An arginine lies beside exposed leucines on the helical surface of the exodeoxyribonuclease 7 small subunit from Dethiosulfovibrio, the target of this antibody Fv. Every structure and binding outcome here is computed, with nothing measured.

Target sequence: MRFSEKMTLLEEIVHKLETEKLPLEDSLELFERGISLVSEAKGFLSEAEQRISMVTDKGQEPVILEGVTEDGGR

Starting antibody, the first lead: VH: QVQLQESGPGLVKPSETLSLTCTVSGYSMSGDDDWGWIRQPPGKGLEWIGSIDTNGLAFYNPSLKTRVTISVDTSKNQFSLKLSSVTAADTAVYYCARDVYSINEESGRLVLFLDIWGQGTMVTVSS VL: QSALTQPPSASGSPGQSVTISCTGTSSDGGRIDSISWYQQHPGKAPKLMIYEDSKRPSGVPDRFSGSKSGNTASLTVSGLQAEDEADYYCSSLDIIHLPVFGGGTKLTVL

Modelled complex:
Amino acid sequence: MRFSEKMTLLEEIVHKLETEKLPLEDSLELFERGISLVSEAKGFLSEAEQRISMVTDKGQEPVILEGVTEDGGR
Amino acid sequence: QVQLQESGPGLVKPSETLSLTCTVSGYSMSGDDDWGWIRQPPGKGLEWIGSIDTNGLAFYNPSLKTRVTISVDTSKNQFSLKLSSVTAADTAVYYCARDVYSINEESGRLVLFLDIWGQGTMVTVSS
Amino acid sequence: QSALTQPPSASGSPGQSVTISCTGTSSDGGRIDSISWYQQHPGKAPKLMIYEDSKRPSGVPDRFSGSKSGNTASLTVSGLQAEDEADYYCSSLDIIHLPVFGGGTKLTVL
Repeated sequence: MRFSEKMTLLEEIVHKLETEKLPLEDSLELFERGISLVSEAKGFLSEAEQRISMVTDKGQEPVILEGVTEDGGR
Repeated sequence: QVQLQESGPGLVKPSETLSLTCTVSGYSMSGDDDWGWIRQPPGKGLEWIGSIDTNGLAFYNPSLKTRVTISVDTSKNQFSLKLSSVTAADTAVYYCARDVYSINEESGRLVLFLDIWGQGTMVTVSS
Repeated sequence: QSALTQPPSASGSPGQSVTISCTGTSSDGGRIDSISWYQQHPGKAPKLMIYEDSKRPSGVPDRFSGSKSGNTASLTVSGLQAEDEADYYCSSLDIIHLPVFGGGTKLTVL
């Protein structure tokens, strides 16, 4: 599932939780699924933000790995 | 040509764990598709068991959730099913499939379909 | 939990048309989400025939068509051939946004 599809699923879950009267078990399943998707989305965005930060700091995209020191200047 | 193939023991004793592996060939699992397990008891309909993304996030049928674990190993191009505490009711043909998600252009809503299926493997739960 | 209801059987003669229905409540306010249809011959895996209500994958003949109106989706098989004799399943997302299959329809070609 692409990031955009995960966001669409999350929006549909949130909409359903806000607008429908669901049995408690179904609401808990939807909520748990929503929390898992939020957690994964936060990880994806944090990784993307870190990569953008590295490019901005360098002006170029070097190999960025553990133990590789890049100049933090901007 | 993408192919999926199930493998594992065809006979499982009651109360034990059913364990199956699906091997994906002709396609890398490092993409954006999800990977699902479906079962079919003899002479009965299809039941979705669960699906997993390539990052290891899985969702399960609530009726099976407490007994099911799906795992993925993208380095082996494989994903697996474990179903614990089996009974005769778990006797079925087990299929693996590729889950394809899209966003419908007209409605903006999420769409799911299963475009490629394995051939299925029969698992019998018997004393 | 939402169920997709299909007739247990359908039949037609060679060259005729048959329509198989799929009725239920979608997971989003009582509407059926985008429907897919699967064909299964005895002892074989299901094969995707229709996705997103009416789209056909490459290699599926155009005599297979899908439509949807309200809470009912339909698969129409025109120009029936002996090879069309199979079980047909619809699928959609249920009330909690998880995949669900209809009970299946056995299509007999007379």

Numbering runs sequentially along each chain. Antibody residues are marked heavy-chain or light-chain, and all others belong to the target.

Problem: True or false: heavy-chain R109K with light-chain D28E is predicted to outperform the current lead.

Solution: False, they tie. Lysine in CDR-H3 only grazes T8 and E12, as arginine did. In CDR-L1, aspartate had no stable contact, and the longer glutamate approaches the like-charged E20.

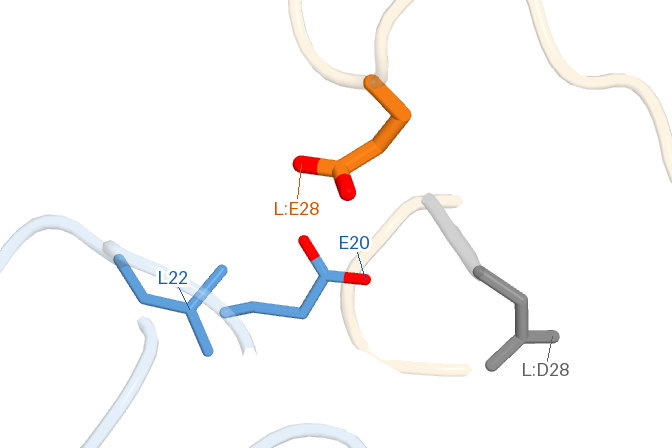
Light-chain D28E near target E20 and L22, with the old binder overlaid on the new pose (old side chain gray, new orange, target blue). Dashes in these pictures mark polar contacts in a single prediction; the text goes by what most predictions agree on, which may be fewer bonds.

Problem: Where should heavy-chain Y101E with light-chain D28E rank against the current lead in predicted binding?

Solution: Below it. The CDR-H3 tyrosine packed against M1 and E5; glutamate keeps M1 and forms a salt bridge with R33, while heavy-chain F59 loses L37. The light-chain glutamate again nears E20. Since it also appeared in a tie, suspicion falls on heavy-chain Y101E.

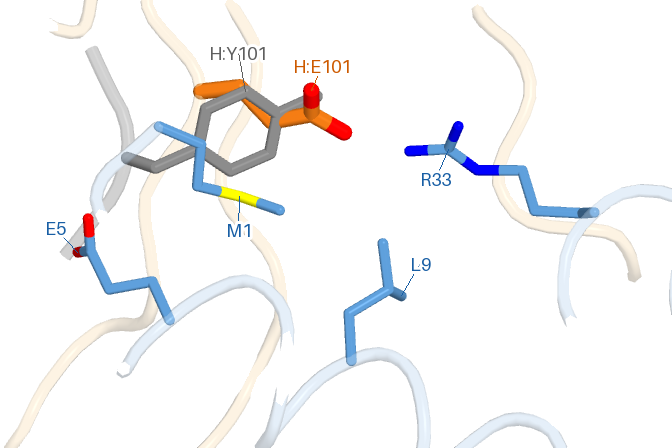
Heavy-chain Y101E with target M1, E5, L9 and R33.

Problem: Is heavy-chain S102M with light-chain S27N predicted to bind tighter, looser or the same?

Solution: The same. Methionine, like serine, only brushes E5 from CDR-H3, and neither CDR-L1 residue holds a contact.

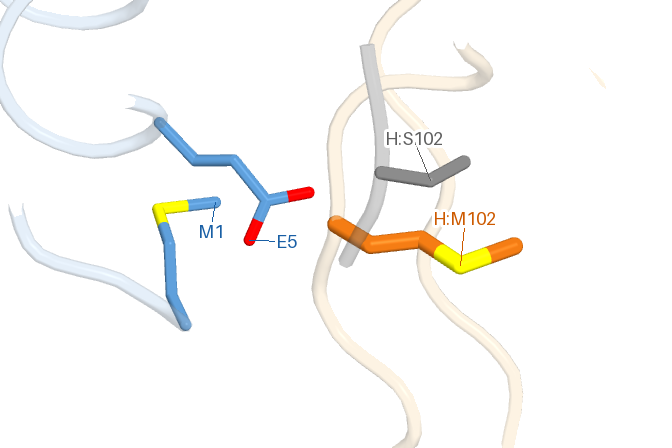
Heavy-chain S102M with target M1 and E5.

Problem: Is light-chain D28G with light-chain H97L a predicted improvement or regression?

Solution: An improvement, and this candidate becomes the current lead. The CDR-L3 histidine packed against L9 and E12 and hydrogen-bonded to E12. Leucine gives up that bond, extends the packing to I13 and K16, and keeps the backbone bond to R33. Glycine, like the aspartate, makes no lasting contact, but removes a charge near an acidic surface. Either substitution could contribute.

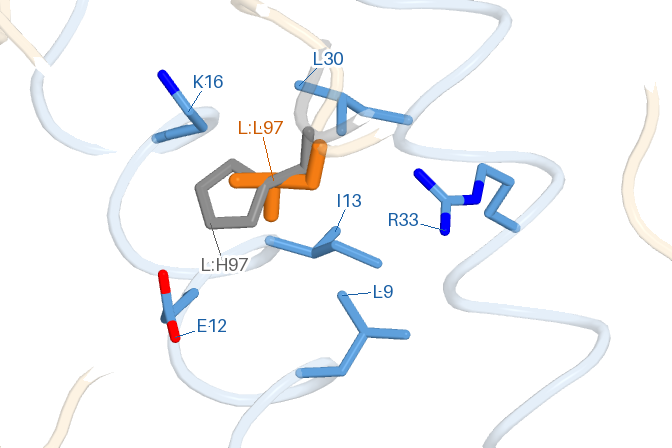
Light-chain H97L with target L9, E12, I13, K16, L30 and R33.

Problem: True or false: heavy-chain D53W with heavy-chain L110K is expected to beat the current lead.

Solution: False, it underperforms. In CDR-H2, tryptophan trades a salt bridge with K6 for packing on M1, K6 and L37. In CDR-H3, lysine gains a salt bridge with E12 but loses leucine's backbone bond to it and its packing on E5 and L9. Either trade may be costly.

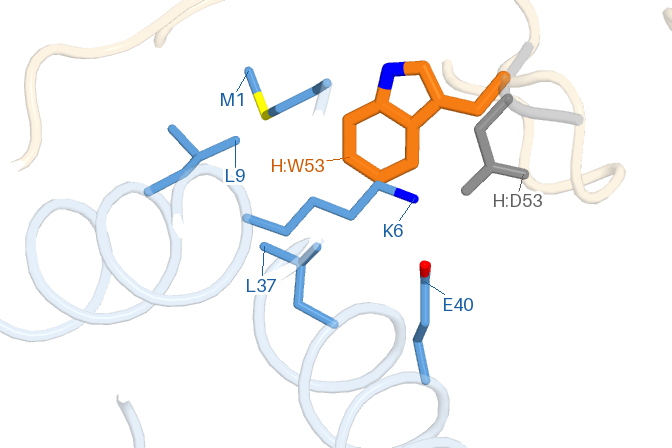
Heavy-chain D53W with target M1, K6, L9, L37 and E40.

Problem: How should heavy-chain R109S with light-chain L97T rank in predicted binding?

Solution: Level with the current lead. Serine scarcely reaches E12, where arginine packed, and threonine holds none of leucine's contacts. The pose shifts, and heavy-chain Y60 gains a backbone bond to R33. That may compensate, so leucine's packing is not indispensable in every pose.

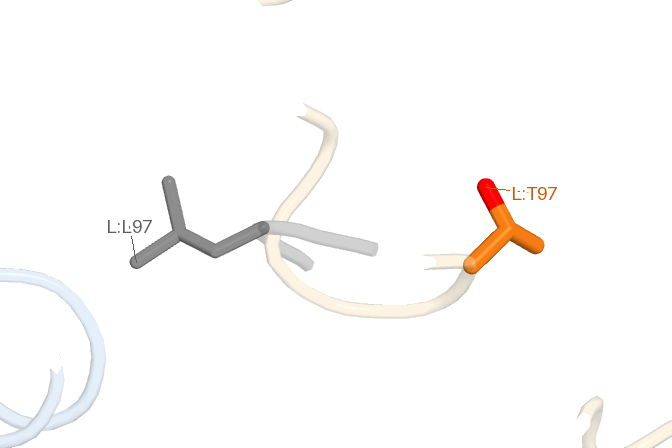
Light-chain L97T, with the old binder overlaid on the new pose and no target residue close enough to draw.

Problem: What is the predicted verdict on heavy-chain Y101F with heavy-chain L110A: tighter, looser or the same?

Solution: Looser. Phenylalanine adds E5 and L9 to tyrosine's contact with M1. Alanine keeps the backbone bond to E12 but loses leucine's packing on E5 and L9, which the neighboring ring may not adequately replace.

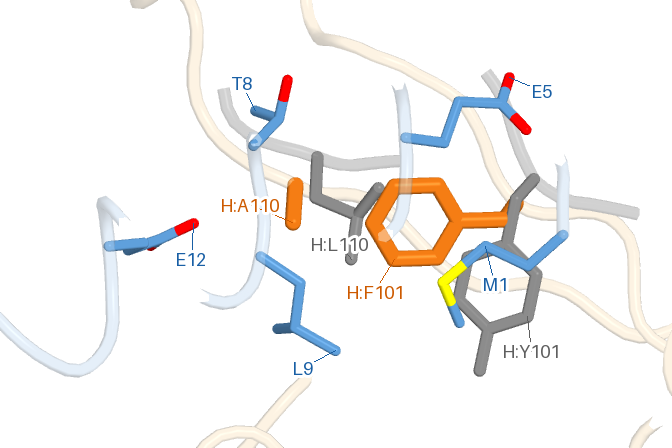
Heavy-chain Y101F and L110A with target M1, E5, T8, L9 and E12.

Problem: In predicted binding, does light-chain I96R with light-chain L98W improve or regress?

Solution: It regresses. In CDR-L3, isoleucine covered D26, E29 and L30; arginine forms a salt bridge with D26 but leaves the other two. Tryptophan rests on R33, as leucine did. Uncovering the nonpolar L30 is a plausible cost, though tryptophan's bulk could also matter.

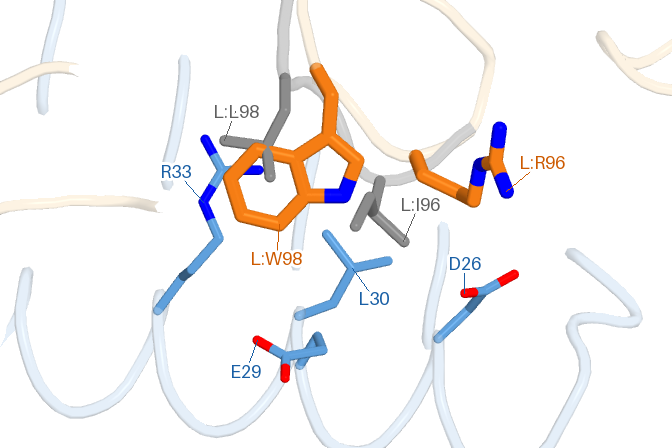
Light-chain I96R and L98W with target D26, E29, L30 and R33.

Problem: True or false: light-chain G29A with light-chain I96V is predicted to surpass the current lead.

Solution: False, the two tie. Valine, also branched and nonpolar, preserves isoleucine's contacts with D26, E29, L30 and R33. The CDR-L1 position stays out of steady contact.

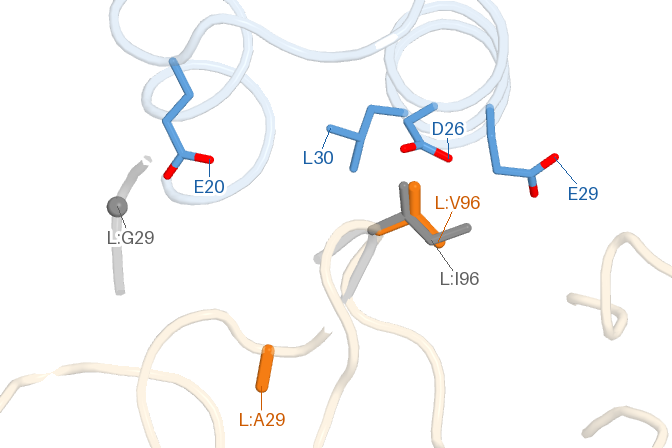
Light-chain I96V and G29A with target E20, D26, E29 and L30.

Problem: Where do predictions place heavy-chain N55R with heavy-chain Y101D against the current lead?

Solution: Level with it. The CDR-H2 asparagine only skimmed K6 and E40; arginine forms salt bridges with E40 and E47 and packs on F44, but nears the positive K6. Aspartate keeps tyrosine's M1 contact while approaching the negative E5. Attractions and repulsions may cancel.

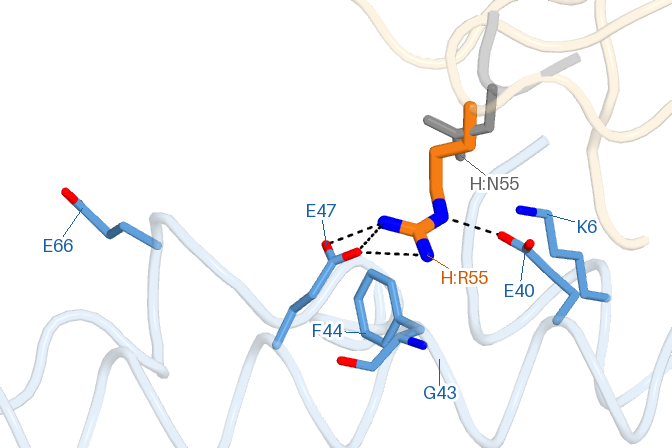
Heavy-chain N55R with target K6, E40, F44 and E47.

Problem: Should heavy-chain G108A with light-chain S27P give tighter, looser or the same modelled binding?

Solution: The same. Alanine in CDR-H3 just grazes T8, as glycine did, and proline in CDR-L1 is as uninvolved as serine.

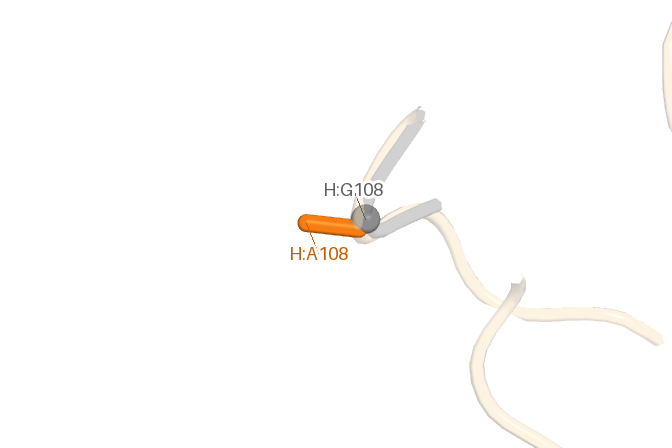
Heavy-chain G108A, with no target residue close enough to draw.

Problem: Is heavy-chain R109Y with light-chain I96Y an expected improvement or regression?

Solution: A regression. The heavy-chain tyrosine packs on E12, as arginine did. The light-chain tyrosine adds a hydrogen bond to D26 but loses L30, and light-chain I95 loses its backbone bond to K16. A large side chain may fit poorly beside L30.

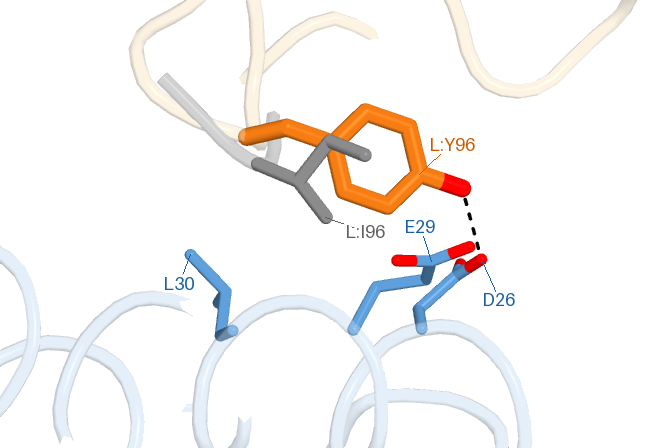
Light-chain I96Y with target D26, E29 and L30.

Problem: True or false: heavy-chain N55H with light-chain L98I is predicted to outdo the current lead.

Solution: False, they tie. Histidine stays as marginal to K6 and E40 as asparagine. Isoleucine touches R33 more lightly than leucine, with no evident penalty.

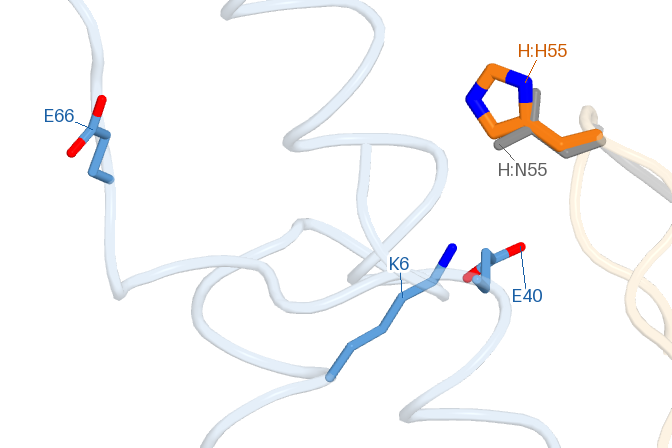
Heavy-chain N55H with target K6, E40 and E66.

Problem: How should heavy-chain L110Y with light-chain L97R rank in computed binding?

Solution: Below the current lead. Tyrosine keeps L9 and hydrogen-bonds to E12, but loses leucine's E5 packing. Arginine forms a salt bridge with E12, yet abandons I13 and brings positive charge near K16. The new polar contacts apparently fail to repay these costs.

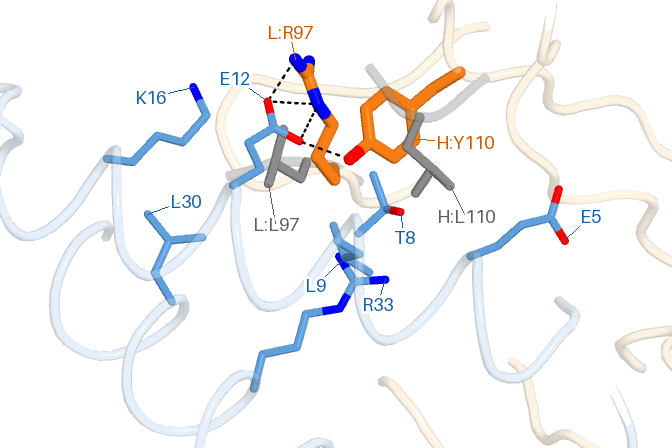
Light-chain L97R and heavy-chain L110Y with target E5, L9, E12, K16 and R33.

Problem: What is the predicted verdict on heavy-chain D34S with light-chain I95S: tighter, looser or the same?

Solution: Tighter, making this candidate the current lead. In CDR-H1, serine gives up aspartate's hydrogen bond to the M1 backbone. In CDR-L3, serine loses isoleucine's L22 packing but keeps the backbone bond to K16. These losses do not explain the gain. Elsewhere, heavy-chain L57, F59 and I103 pick up K6, L9 and S4 respectively, so smaller side chains may let the antibody settle better.

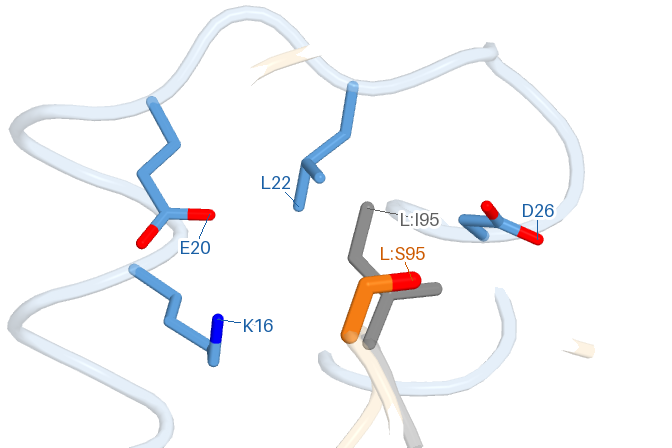
Light-chain I95S with target K16, E20, L22 and D26.

Problem: Does heavy-chain S102T with heavy-chain L110A count as a predicted improvement or regression?

Solution: A regression. Threonine only brushes E5, like serine. Alanine retains L9 and the backbone bond to E12 but loses E5, while heavy-chain L57 and F59 lose K6 and L9. Shortening the leucine is the likelier cause.

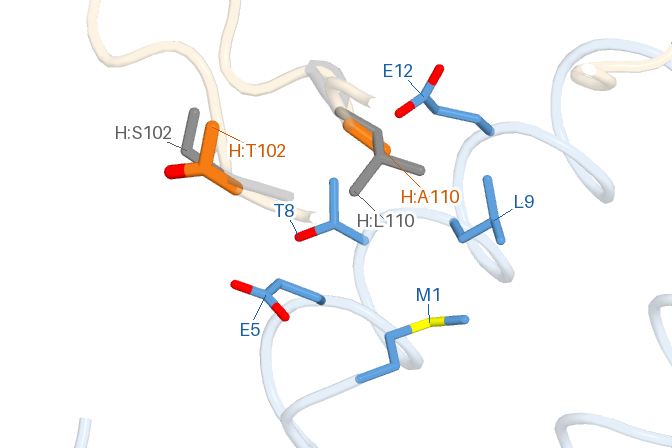
Heavy-chain L110A and S102T with target M1, E5, T8, L9 and E12.

Problem: True or false: heavy-chain D53R with light-chain I96N is predicted to outperform the current lead.

Solution: False, it falls far below. No reliable pose emerges, so the new contacts are unknown. Arginine reverses the charge that paired with K6, and asparagine makes the partner of L30 polar; either could be disruptive.

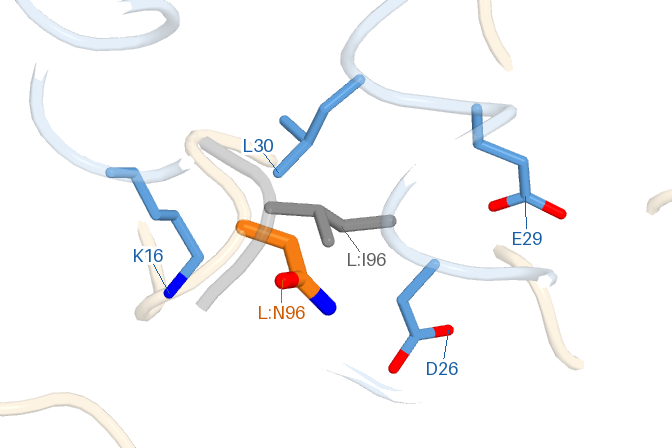
Light-chain I96N with target K16, D26, E29 and L30.

The best design carries light-chain D28G, H97L and I95S with heavy-chain D34S. Its modelled interface is confident, and its predicted binding is far better than the starting antibody's.

Final sequence: VH: QVQLQESGPGLVKPSETLSLTCTVSGYSMSGDDSWGWIRQPPGKGLEWIGSIDTNGLAFYNPSLKTRVTISVDTSKNQFSLKLSSVTAADTAVYYCARDVYSINEESGRLVLFLDIWGQGTMVTVSS VL: QSALTQPPSASGSPGQSVTISCTGTSSGGGRIDSISWYQQHPGKAPKLMIYEDSKRPSGVPDRFSGSKSGNTASLTVSGLQAEDEADYYCSSLDSILLPVFGGGTKLTVL

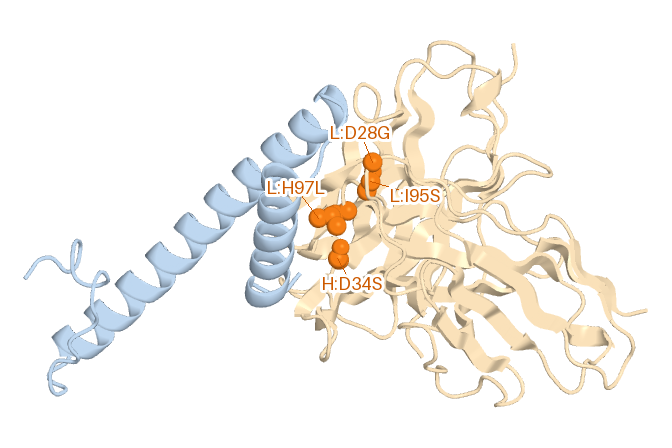
The final complex, with the target pale blue, the binder pale orange and side chains changed from the start as orange spheres.

Because substitutions came in pairs, single-position lessons are inferences. The predictions favor medium-sized nonpolar side chains at the center: heavy-chain L110 over E5 and L9, light-chain I96 or valine against L30, and light-chain L97 across L9, E12, I13 and K16, although a threonine candidate ties in a shifted pose. Heavy-chain F59 and light-chain L98 pack on R33, while heavy-chain D32 and Y101 hold the target's N-terminus.

Around that center, the favored design pairs heavy-chain D53 with K6 and heavy-chain K65 with E29 and E32, and has small residues at heavy-chain 34 and light-chain 28 and 95. Peripheral sites such as heavy-chain 55 and 108 and light-chain 27 appear tolerant. The predictions argue against replacing heavy-chain D53 with something large or positive, shrinking heavy-chain L110, or trading the central nonpolar packing for a salt bridge or a bulky polar ring.